A nanobody against a DUF5082 protein from Butyrivibrio

The target was a DUF5082 domain-containing protein from an unclassified Butyrivibrio, possibly a single domain of the full protein. Its sequence was: MSRRSDIEHEIHSYERKIDNCERRMSRLEDIYDSMSTKRMYVESDVYEPERTYDMTFSEEFLGKLEQNSEEYQLEINNRTDTFLCNVTQFMNSIKRAIERLCEMIEEYRDRIGDLEAELDSLDDNDEY

The site was a helical surface mixing hydrophobic and charged side chains, and the binder was a nanobody that began as: EVQLVESGGGLVQAGGSLRLSCVASGILIEFMSLAWYRQPPGNERDWVATIRGSSTEYADSVKGRFTVSRDNAKNTLYLQMNSLEPEDTATYYCWDKIRRIWGQGTLVTVSS

Predicted complex (target, then binder):
Amino acid sequence: MSRRSDIEHEIHSYERKIDNCERRMSRLEDIYDSMSTKRMYVESDVYEPERTYDMTFSEEFLGKLEQNSEEYQLEINNRTDTFLCNVTQFMNSIKRAIERLCEMIEEYRDRIGDLEAELDSLDDNDEY
Amino acid sequence: EVQLVESGGGLVQAGGSLRLSCVASGILIEFMSLAWYRQPPGNERDWVATIRGSSTEYADSVKGRFTVSRDNAKNTLYLQMNSLEPEDTATYYCWDKIRRIWGQGTLVTVSS
């Protein structure tokens, strides 16, 4: 194989690596968007407590029922907050992975640029 | 399918203001390295502004007059243009450096 052919092969190898990074980024972006949507639904649907208290009972029974319901609601809210925090941490991990893939693409494009410059230099020198 | 669509161009008097939008689809704008370019009639595309993470950069000719920003919830890049001059007349494009994708452009005309 000629030196020119070797350089062209390396360029195509980097181009394939860029394509792979872009595919991985697209999958991660889909996951990030899906997680963001689900987090939003949990925030809106779980934190609408007014709709859960439309019942009438005696005042004494209602007082005790309201105390128990408040304790249960506080536990649900606390577990919901923990879940939202974990989802946020996971989404931040996805963000960092996407940012790393962007850096890799830039690195590969820089290497392709160097190889293209070497290819031009070889044309000038190979005749000798 | 990844697309960038600019809007908000039009005719404006010198000294006026205009806000351009670039709506992205198929990608999340939060993760893009984005720029605004402009192409004056009969000329090459010139760099205007870049936004990368929380960092912004501007061409000297627009510093202090133009502001680039984005809204991740709307997946939209903005260019706020103030104190417009006739020299700002151009077709404005948004550009994603990572995927090397251009929008279709929006025309801004500044009359004196």

Residues are numbered sequentially along each chain, not by an antibody scheme. All structures were modeled, and every effect on binding is a prediction drawn from them, not a measurement.

In the starting model, L28 of the binder's CDR1 loop lay against target E29 and Y32, E30 formed a salt bridge with target K95, and F31 rested on target Y32, K95 and I98. In CDR3, the binder's own I98 touched target C102 and E106 and made a backbone hydrogen bond to target R109. Binder R99 paired with target E29, while binder R100 lay against R109 despite their like charges. Each variant was compared with its parent, the best design up to that point.

The first variant changed G to A at position 26 and R to K at position 100, and it scored below the parent. Binder G26 had only grazed target E29, whereas R100 had leaned on target R109. The variant could not be placed reliably on the target, and neither change could be blamed alone.

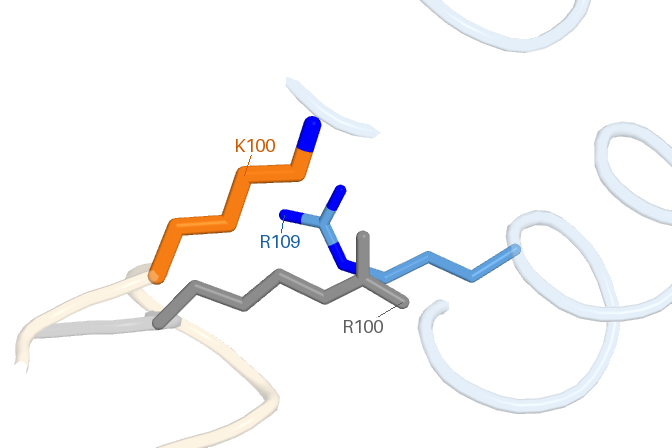
R to K at position 100 is shown by target R109, with the old side chain gray, the new one orange and the target blue. These views use one predicted model apiece and draw its polar contacts as dashes; the description keeps to bonds found in a majority of the models.

Changing I to D at position 27 and E to V at position 30 was disfavored by the calculation. No dependable binding geometry emerged. Aspartate may have been repelled by nearby target E29, and valine could not keep the salt bridge to target K95.

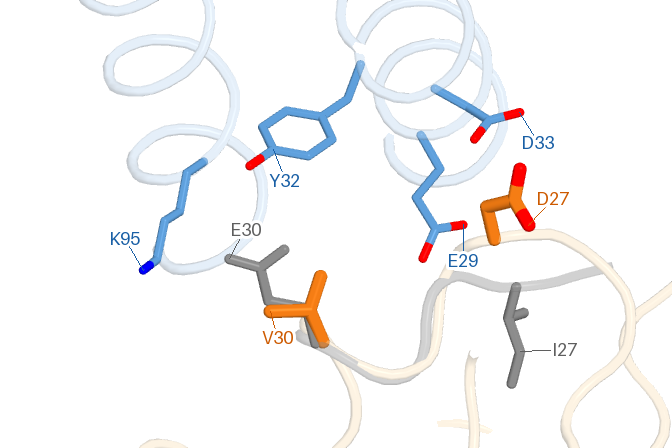
I to D at position 27 and E to V at position 30 are laid onto the parent's pose, near target E29, Y32, D33 and K95.

With R to T at position 100, the nanobody was predicted to bind worse. Its placement became uncertain even though a like charge beside target R109 was gone. The long arginine may have gained more from contact than it lost to repulsion.

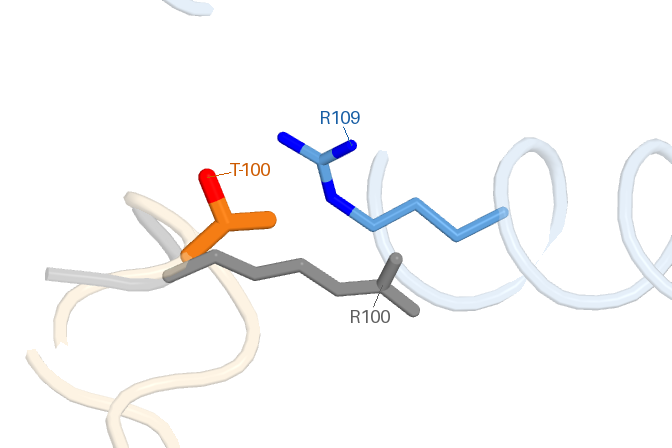
R to T at position 100 is shown beside target R109.

E to S at position 30 was predicted to be deleterious. Serine is too short and lacks the charge to replace glutamate opposite target K95. The complex was poorly defined, which suggested that the salt bridge had helped to hold the starting arrangement.

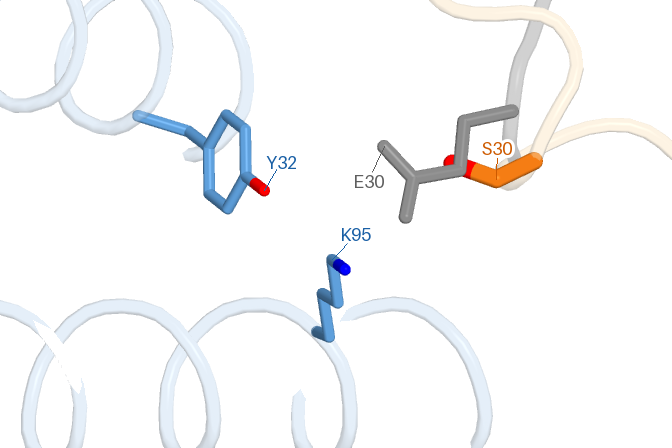
E to S at position 30 is shown with target Y32 and K95.

A variant combining G to P at position 26 with I to L at position 98 scored below the parent. Proline restricts a backbone that glycine leaves flexible, and leucine moves the branch of a side chain that had fitted against target C102 and E106. Either could have mattered, but there was no trustworthy model to consult.

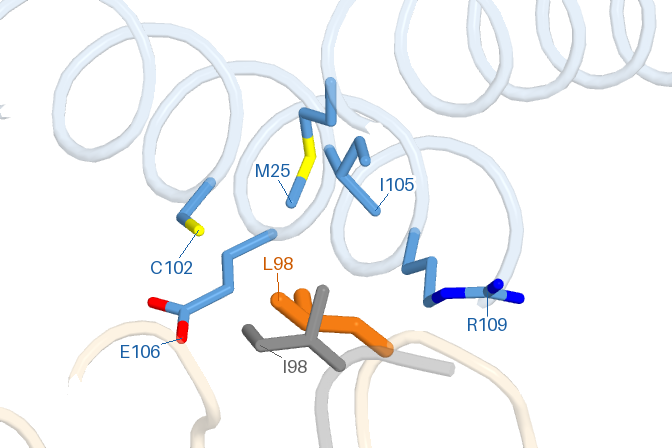
I to L at position 98 is shown among target M25, C102, I105, E106 and R109.

I to Y at position 27 was favored by the calculation, and this variant became the parent. Tyrosine, like isoleucine, only brushed target E29, so its own contacts did not explain the gain. Elsewhere, binder F31 reached target E99, binder M32 met target C102, and binder K97 gained a backbone hydrogen bond to target R109. Binder L28, F31 and I98 lost contact with target E29, I98 and C102, respectively.

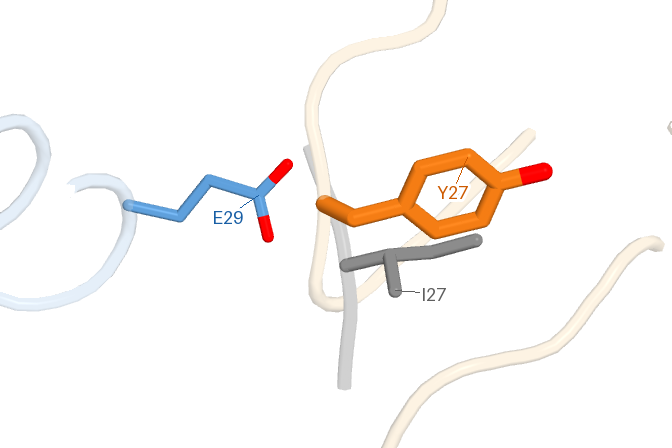
I to Y at position 27 is shown near target E29.

The next variant carried Y to R at position 27 and F to L at position 31, and it was predicted to bind better. The nanobody shifted on the target. R27 formed salt bridges with target E29, D30 and D33 and a hydrogen bond to target S26, putting positive charge on an acidic patch. Where F31 had touched target K95 and E99, L31 nestled among target E29, Y32, K95 and I98. Binder E30 traded its salt bridge for packing and a hydrogen bond with target Y32, binder L28 reached target D33, and binder M32 left target C102. Charge and shape may both have helped, and the changes were carried forward together.

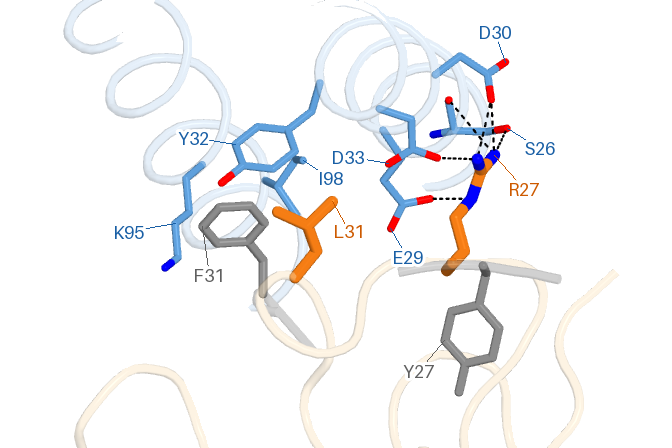
Y to R at position 27 and F to L at position 31 are shown with target S26, E29, D30, Y32, D33, K95 and I98, the old binder laid onto the new pose.

I to R at position 98, together with R to K at position 99, scored far below the parent. Binder I98 had been surrounded by target M25, C102, I105 and E106, a largely nonpolar setting that probably suited arginine poorly. Lysine kept the charge that had paired with target E29, but with less reach. No reliable complex was obtained, and the effects were not separated.

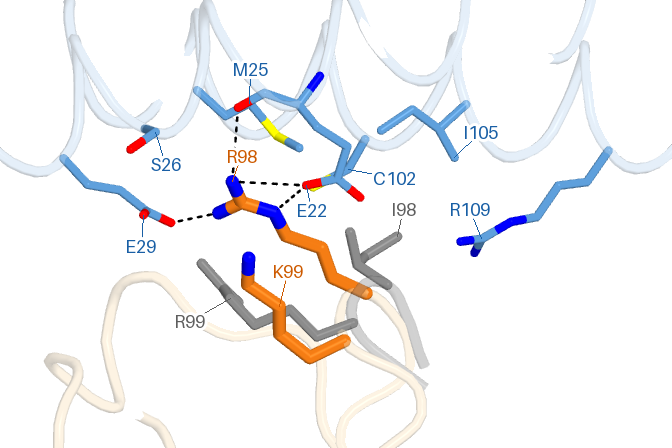
I to R at position 98 and R to K at position 99 are shown with target M25, E29, C102, I105 and R109.

The calculation disfavored R to S at position 100. Serine made no lasting contact with the target, and binder I98 slipped away from target M25. As with threonine, a short side chain apparently gave up useful packing against target R109.

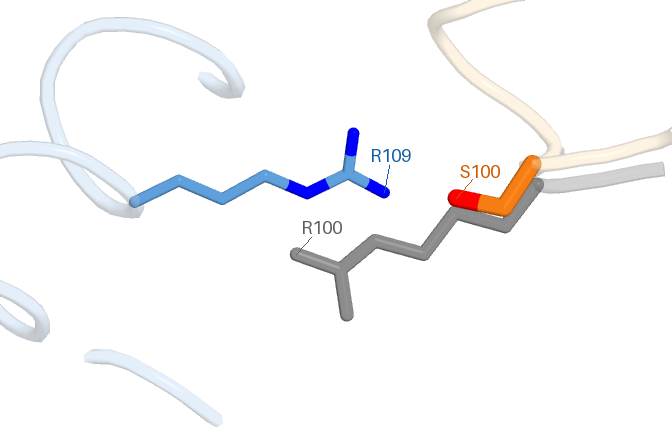
R to S at position 100 is shown next to target R109.

L to Y at position 28 and S to V at position 33 were jointly predicted to be beneficial, and both passed into the new parent. Y28 kept leucine's contacts with target Y32 and D33 and added a hydrogen bond to D33. V33 brought a small nonpolar group against target C102, where serine had had no steady partner. These gains seemed to outweigh the loss of binder R27's links to target S26, D30 and D33, although the share of each change was unknown.

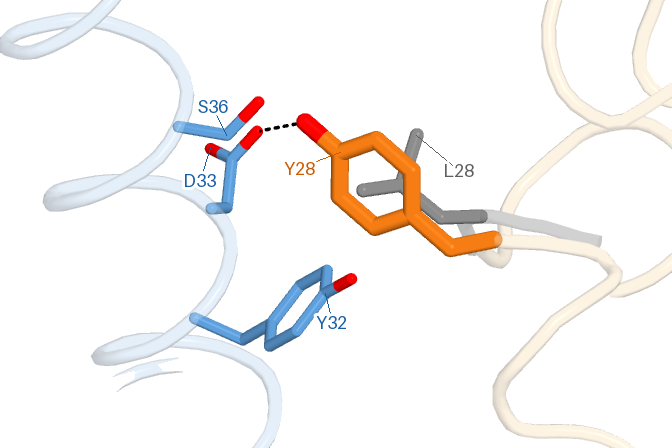
L to Y at position 28 is shown with target Y32, D33 and S36.

I to M at position 98 was predicted to be neutral, and the parent was retained. Methionine preserved the contacts with target C102 and E106 and the backbone hydrogen bond to target R109, while exchanging target M25 for I105. A flexible hydrophobic chain appeared to fill this space about equally well.

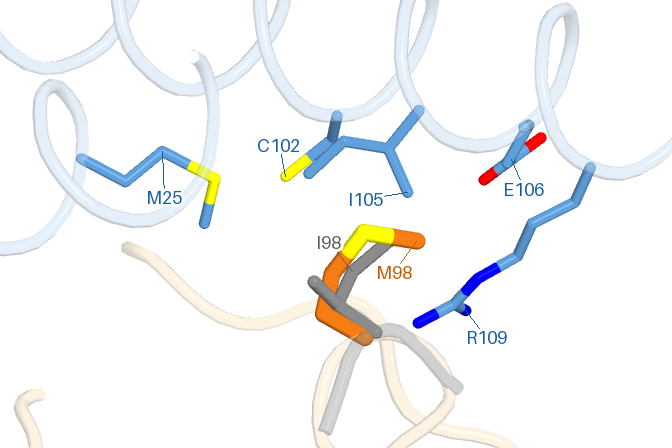
I to M at position 98 is shown among target M25, C102, I105, E106 and R109.

Changing Y to W at position 28 and L to F at position 31 was strongly disfavored by the calculation. Tryptophan only skimmed target Y32 and D33 and lost the hydrogen bond, although phenylalanine still lay against target Y32, K95 and I98 and also reached E29. Binder E30 moved from target Y32 back to K95, binder V33 left target C102, and binder I98 gained target I105. The larger rings may have disturbed the seating of CDR1 as a whole.

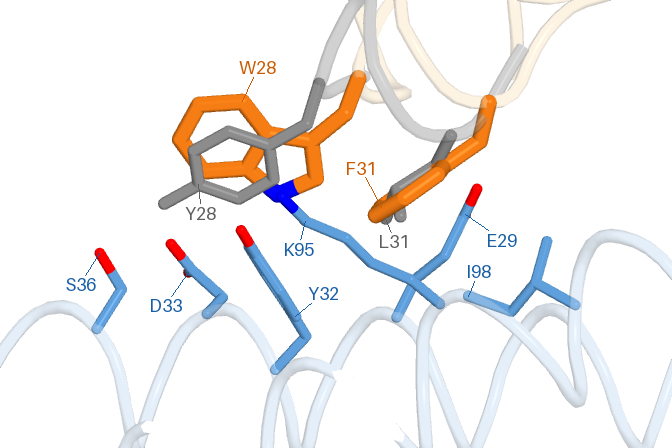
Y to W at position 28 and L to F at position 31 are shown with target E29, Y32, D33, S36, K95 and I98.

R to K at position 100, made alone, scored about level with the parent and was not adopted. Lysine lay against target R109 as arginine had, consistent with a need for length. This cast some suspicion on the alanine at position 26 in the first variant, though that variant had a different parent.

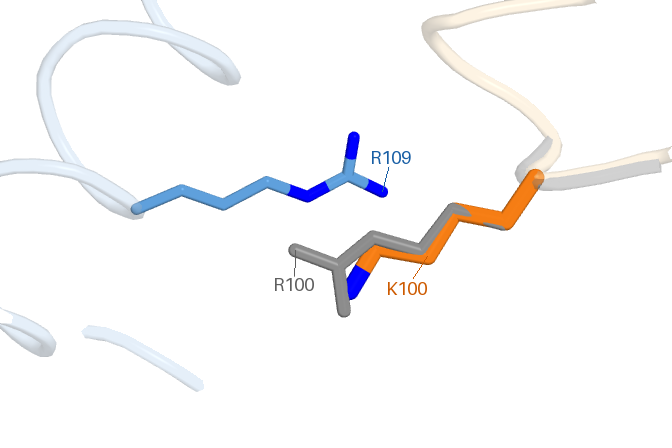
R to K at position 100 is shown beside target R109.

A variant with E to S at position 30 and R to H at position 52 was predicted to bind far worse. Serine gave up the hydrogen bond and close contact with target Y32. In CDR2, histidine lost arginine's salt bridge to target E106 and scarcely reached target E99. Each shorter side chain removed a polar interaction, so both could have contributed.

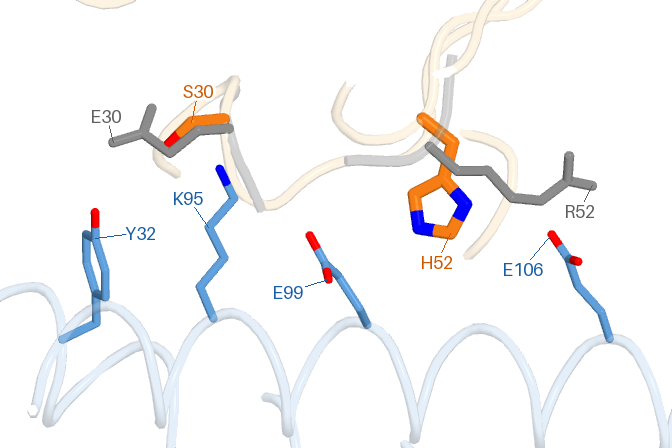
E to S at position 30 and R to H at position 52 are shown with target Y32, K95, E99 and E106.

R to S at position 99 scored below the parent. The salt bridge to target E29 disappeared, and serine found no stable partner. New contacts of binder E30 with target K95 and binder I98 with target I105 evidently did not compensate, which argued that the charge pair was useful.

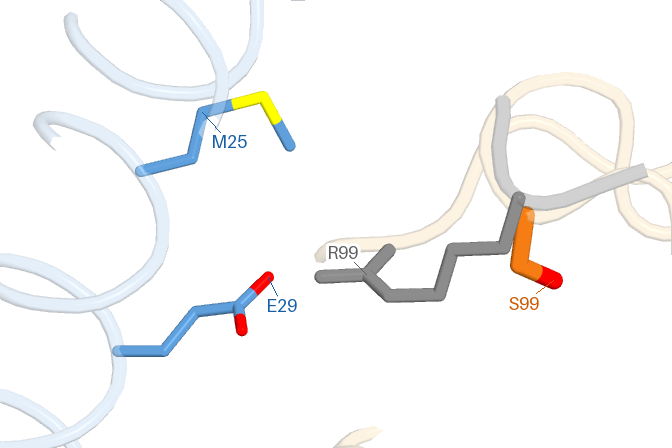
R to S at position 99 is shown with target M25 and E29.

G to K at position 53 combined with R to E at position 100 was predicted to be deleterious. The contacts did not explain this: lysine rested on target E99, which glycine had hardly touched, and glutamate replaced the like-charge pairing at target R109 with a salt bridge. Losing a flexible glycine might have strained CDR2, but neither change was tested alone.

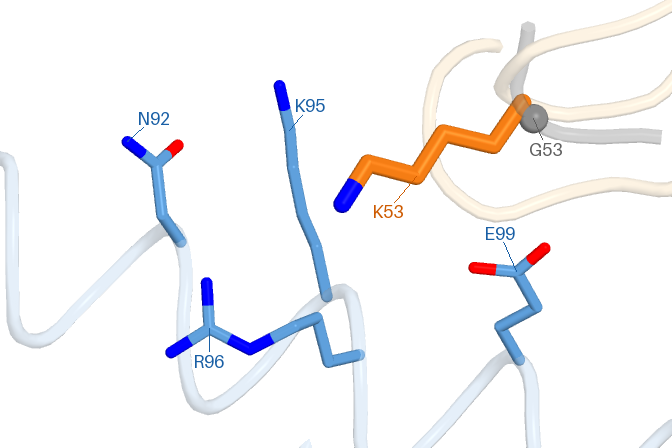
G to K at position 53 is shown with target N92, K95, R96 and E99.

The calculation strongly disfavored L to S at position 31 paired with I to E at position 98. The nanobody no longer had a well-defined position. Both changes put polar groups where hydrophobic side chains had met the target, and the glutamate may also have been repelled by target E106.

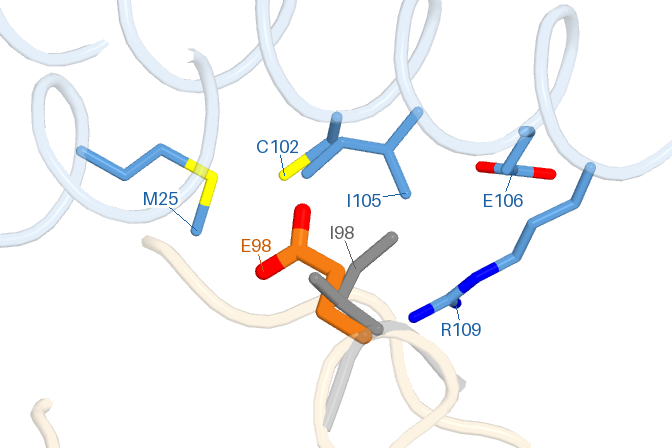
I to E at position 98 is laid onto the parent's pose, among target M25, C102, I105, E106 and R109.

With L to W at position 31 and R to F at position 99, predicted binding was far worse. Tryptophan may have been too bulky for the space among target Y32, K95 and I98, and phenylalanine could not form a salt bridge with target E29. The modeled complex was too uncertain to confirm either reading.

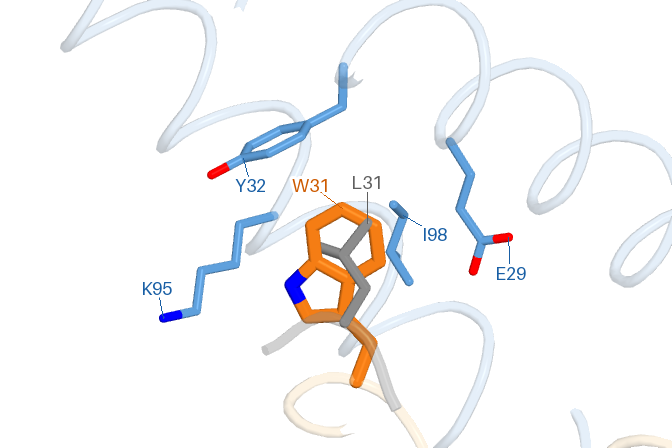
L to W at position 31 is shown with target E29, Y32, K95 and I98.

L to A at position 31 scored far below the parent. A methyl group could hardly cover the surface that leucine had occupied on target Y32, K95 and I98, and no convincing placement remained. Because this change stood alone, it pointed to binder L31 as an anchor of the modeled interface.

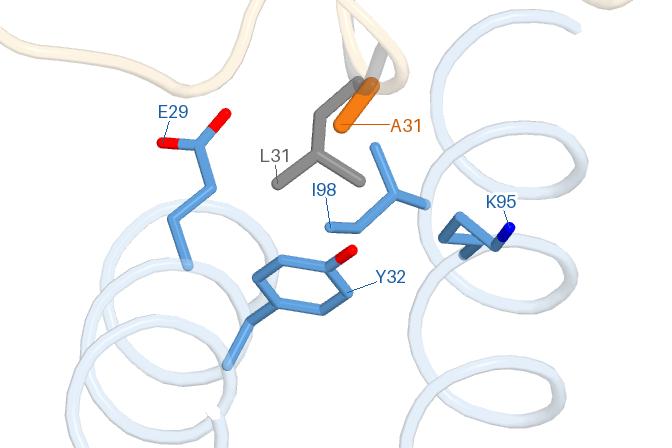
L to A at position 31 is shown with target E29, Y32, K95 and I98.

The best design overall carried I to R at position 27, L to Y at position 28, F to L at position 31 and S to V at position 33, all in CDR1. It scored far above the starting nanobody, and its interface was modeled with confidence. Its sequence was: EVQLVESGGGLVQAGGSLRLSCVASGRYIELMVLAWYRQPPGNERDWVATIRGSSTEYADSVKGRFTVSRDNAKNTLYLQMNSLEPEDTATYYCWDKIRRIWGQGTLVTVSS

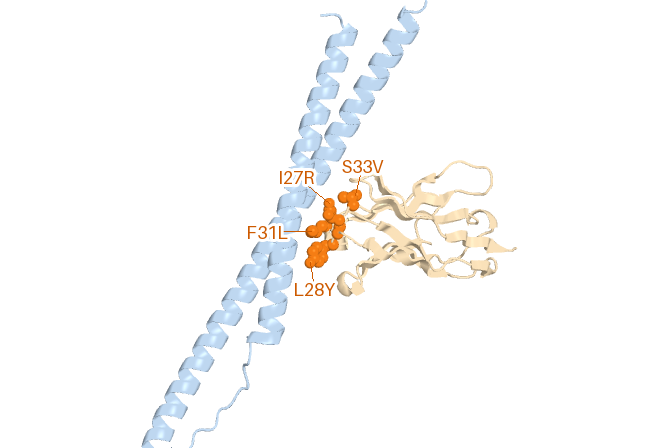
The whole final complex is shown with the target pale blue, the binder pale orange and the side chains that differ from the start as orange spheres.

Against this target, the predictions favored medium-sized hydrophobic anchors: leucine at binder position 31, against target Y32, K95 and I98, and isoleucine or methionine at position 98, against target C102 and its neighbors. They also favored the pairing of tyrosine at position 28, hydrogen bonded to target D33, with valine at position 33 on C102. Around these, the preferred design met target acids with basic residues, binder R27 and R99 facing E29 and binder R52 and K97 facing E106. It kept glutamate at position 30 for target Y32 and a long side chain at position 100, where arginine or lysine served, against target R109.

The predictions disfavored alanine at position 31 and short polar residues at positions 30, 99 and 100. On the less direct evidence of paired changes, they also weighed against charge at position 98, larger rings at positions 28 and 31, and replacement of the glycines at positions 26 and 53.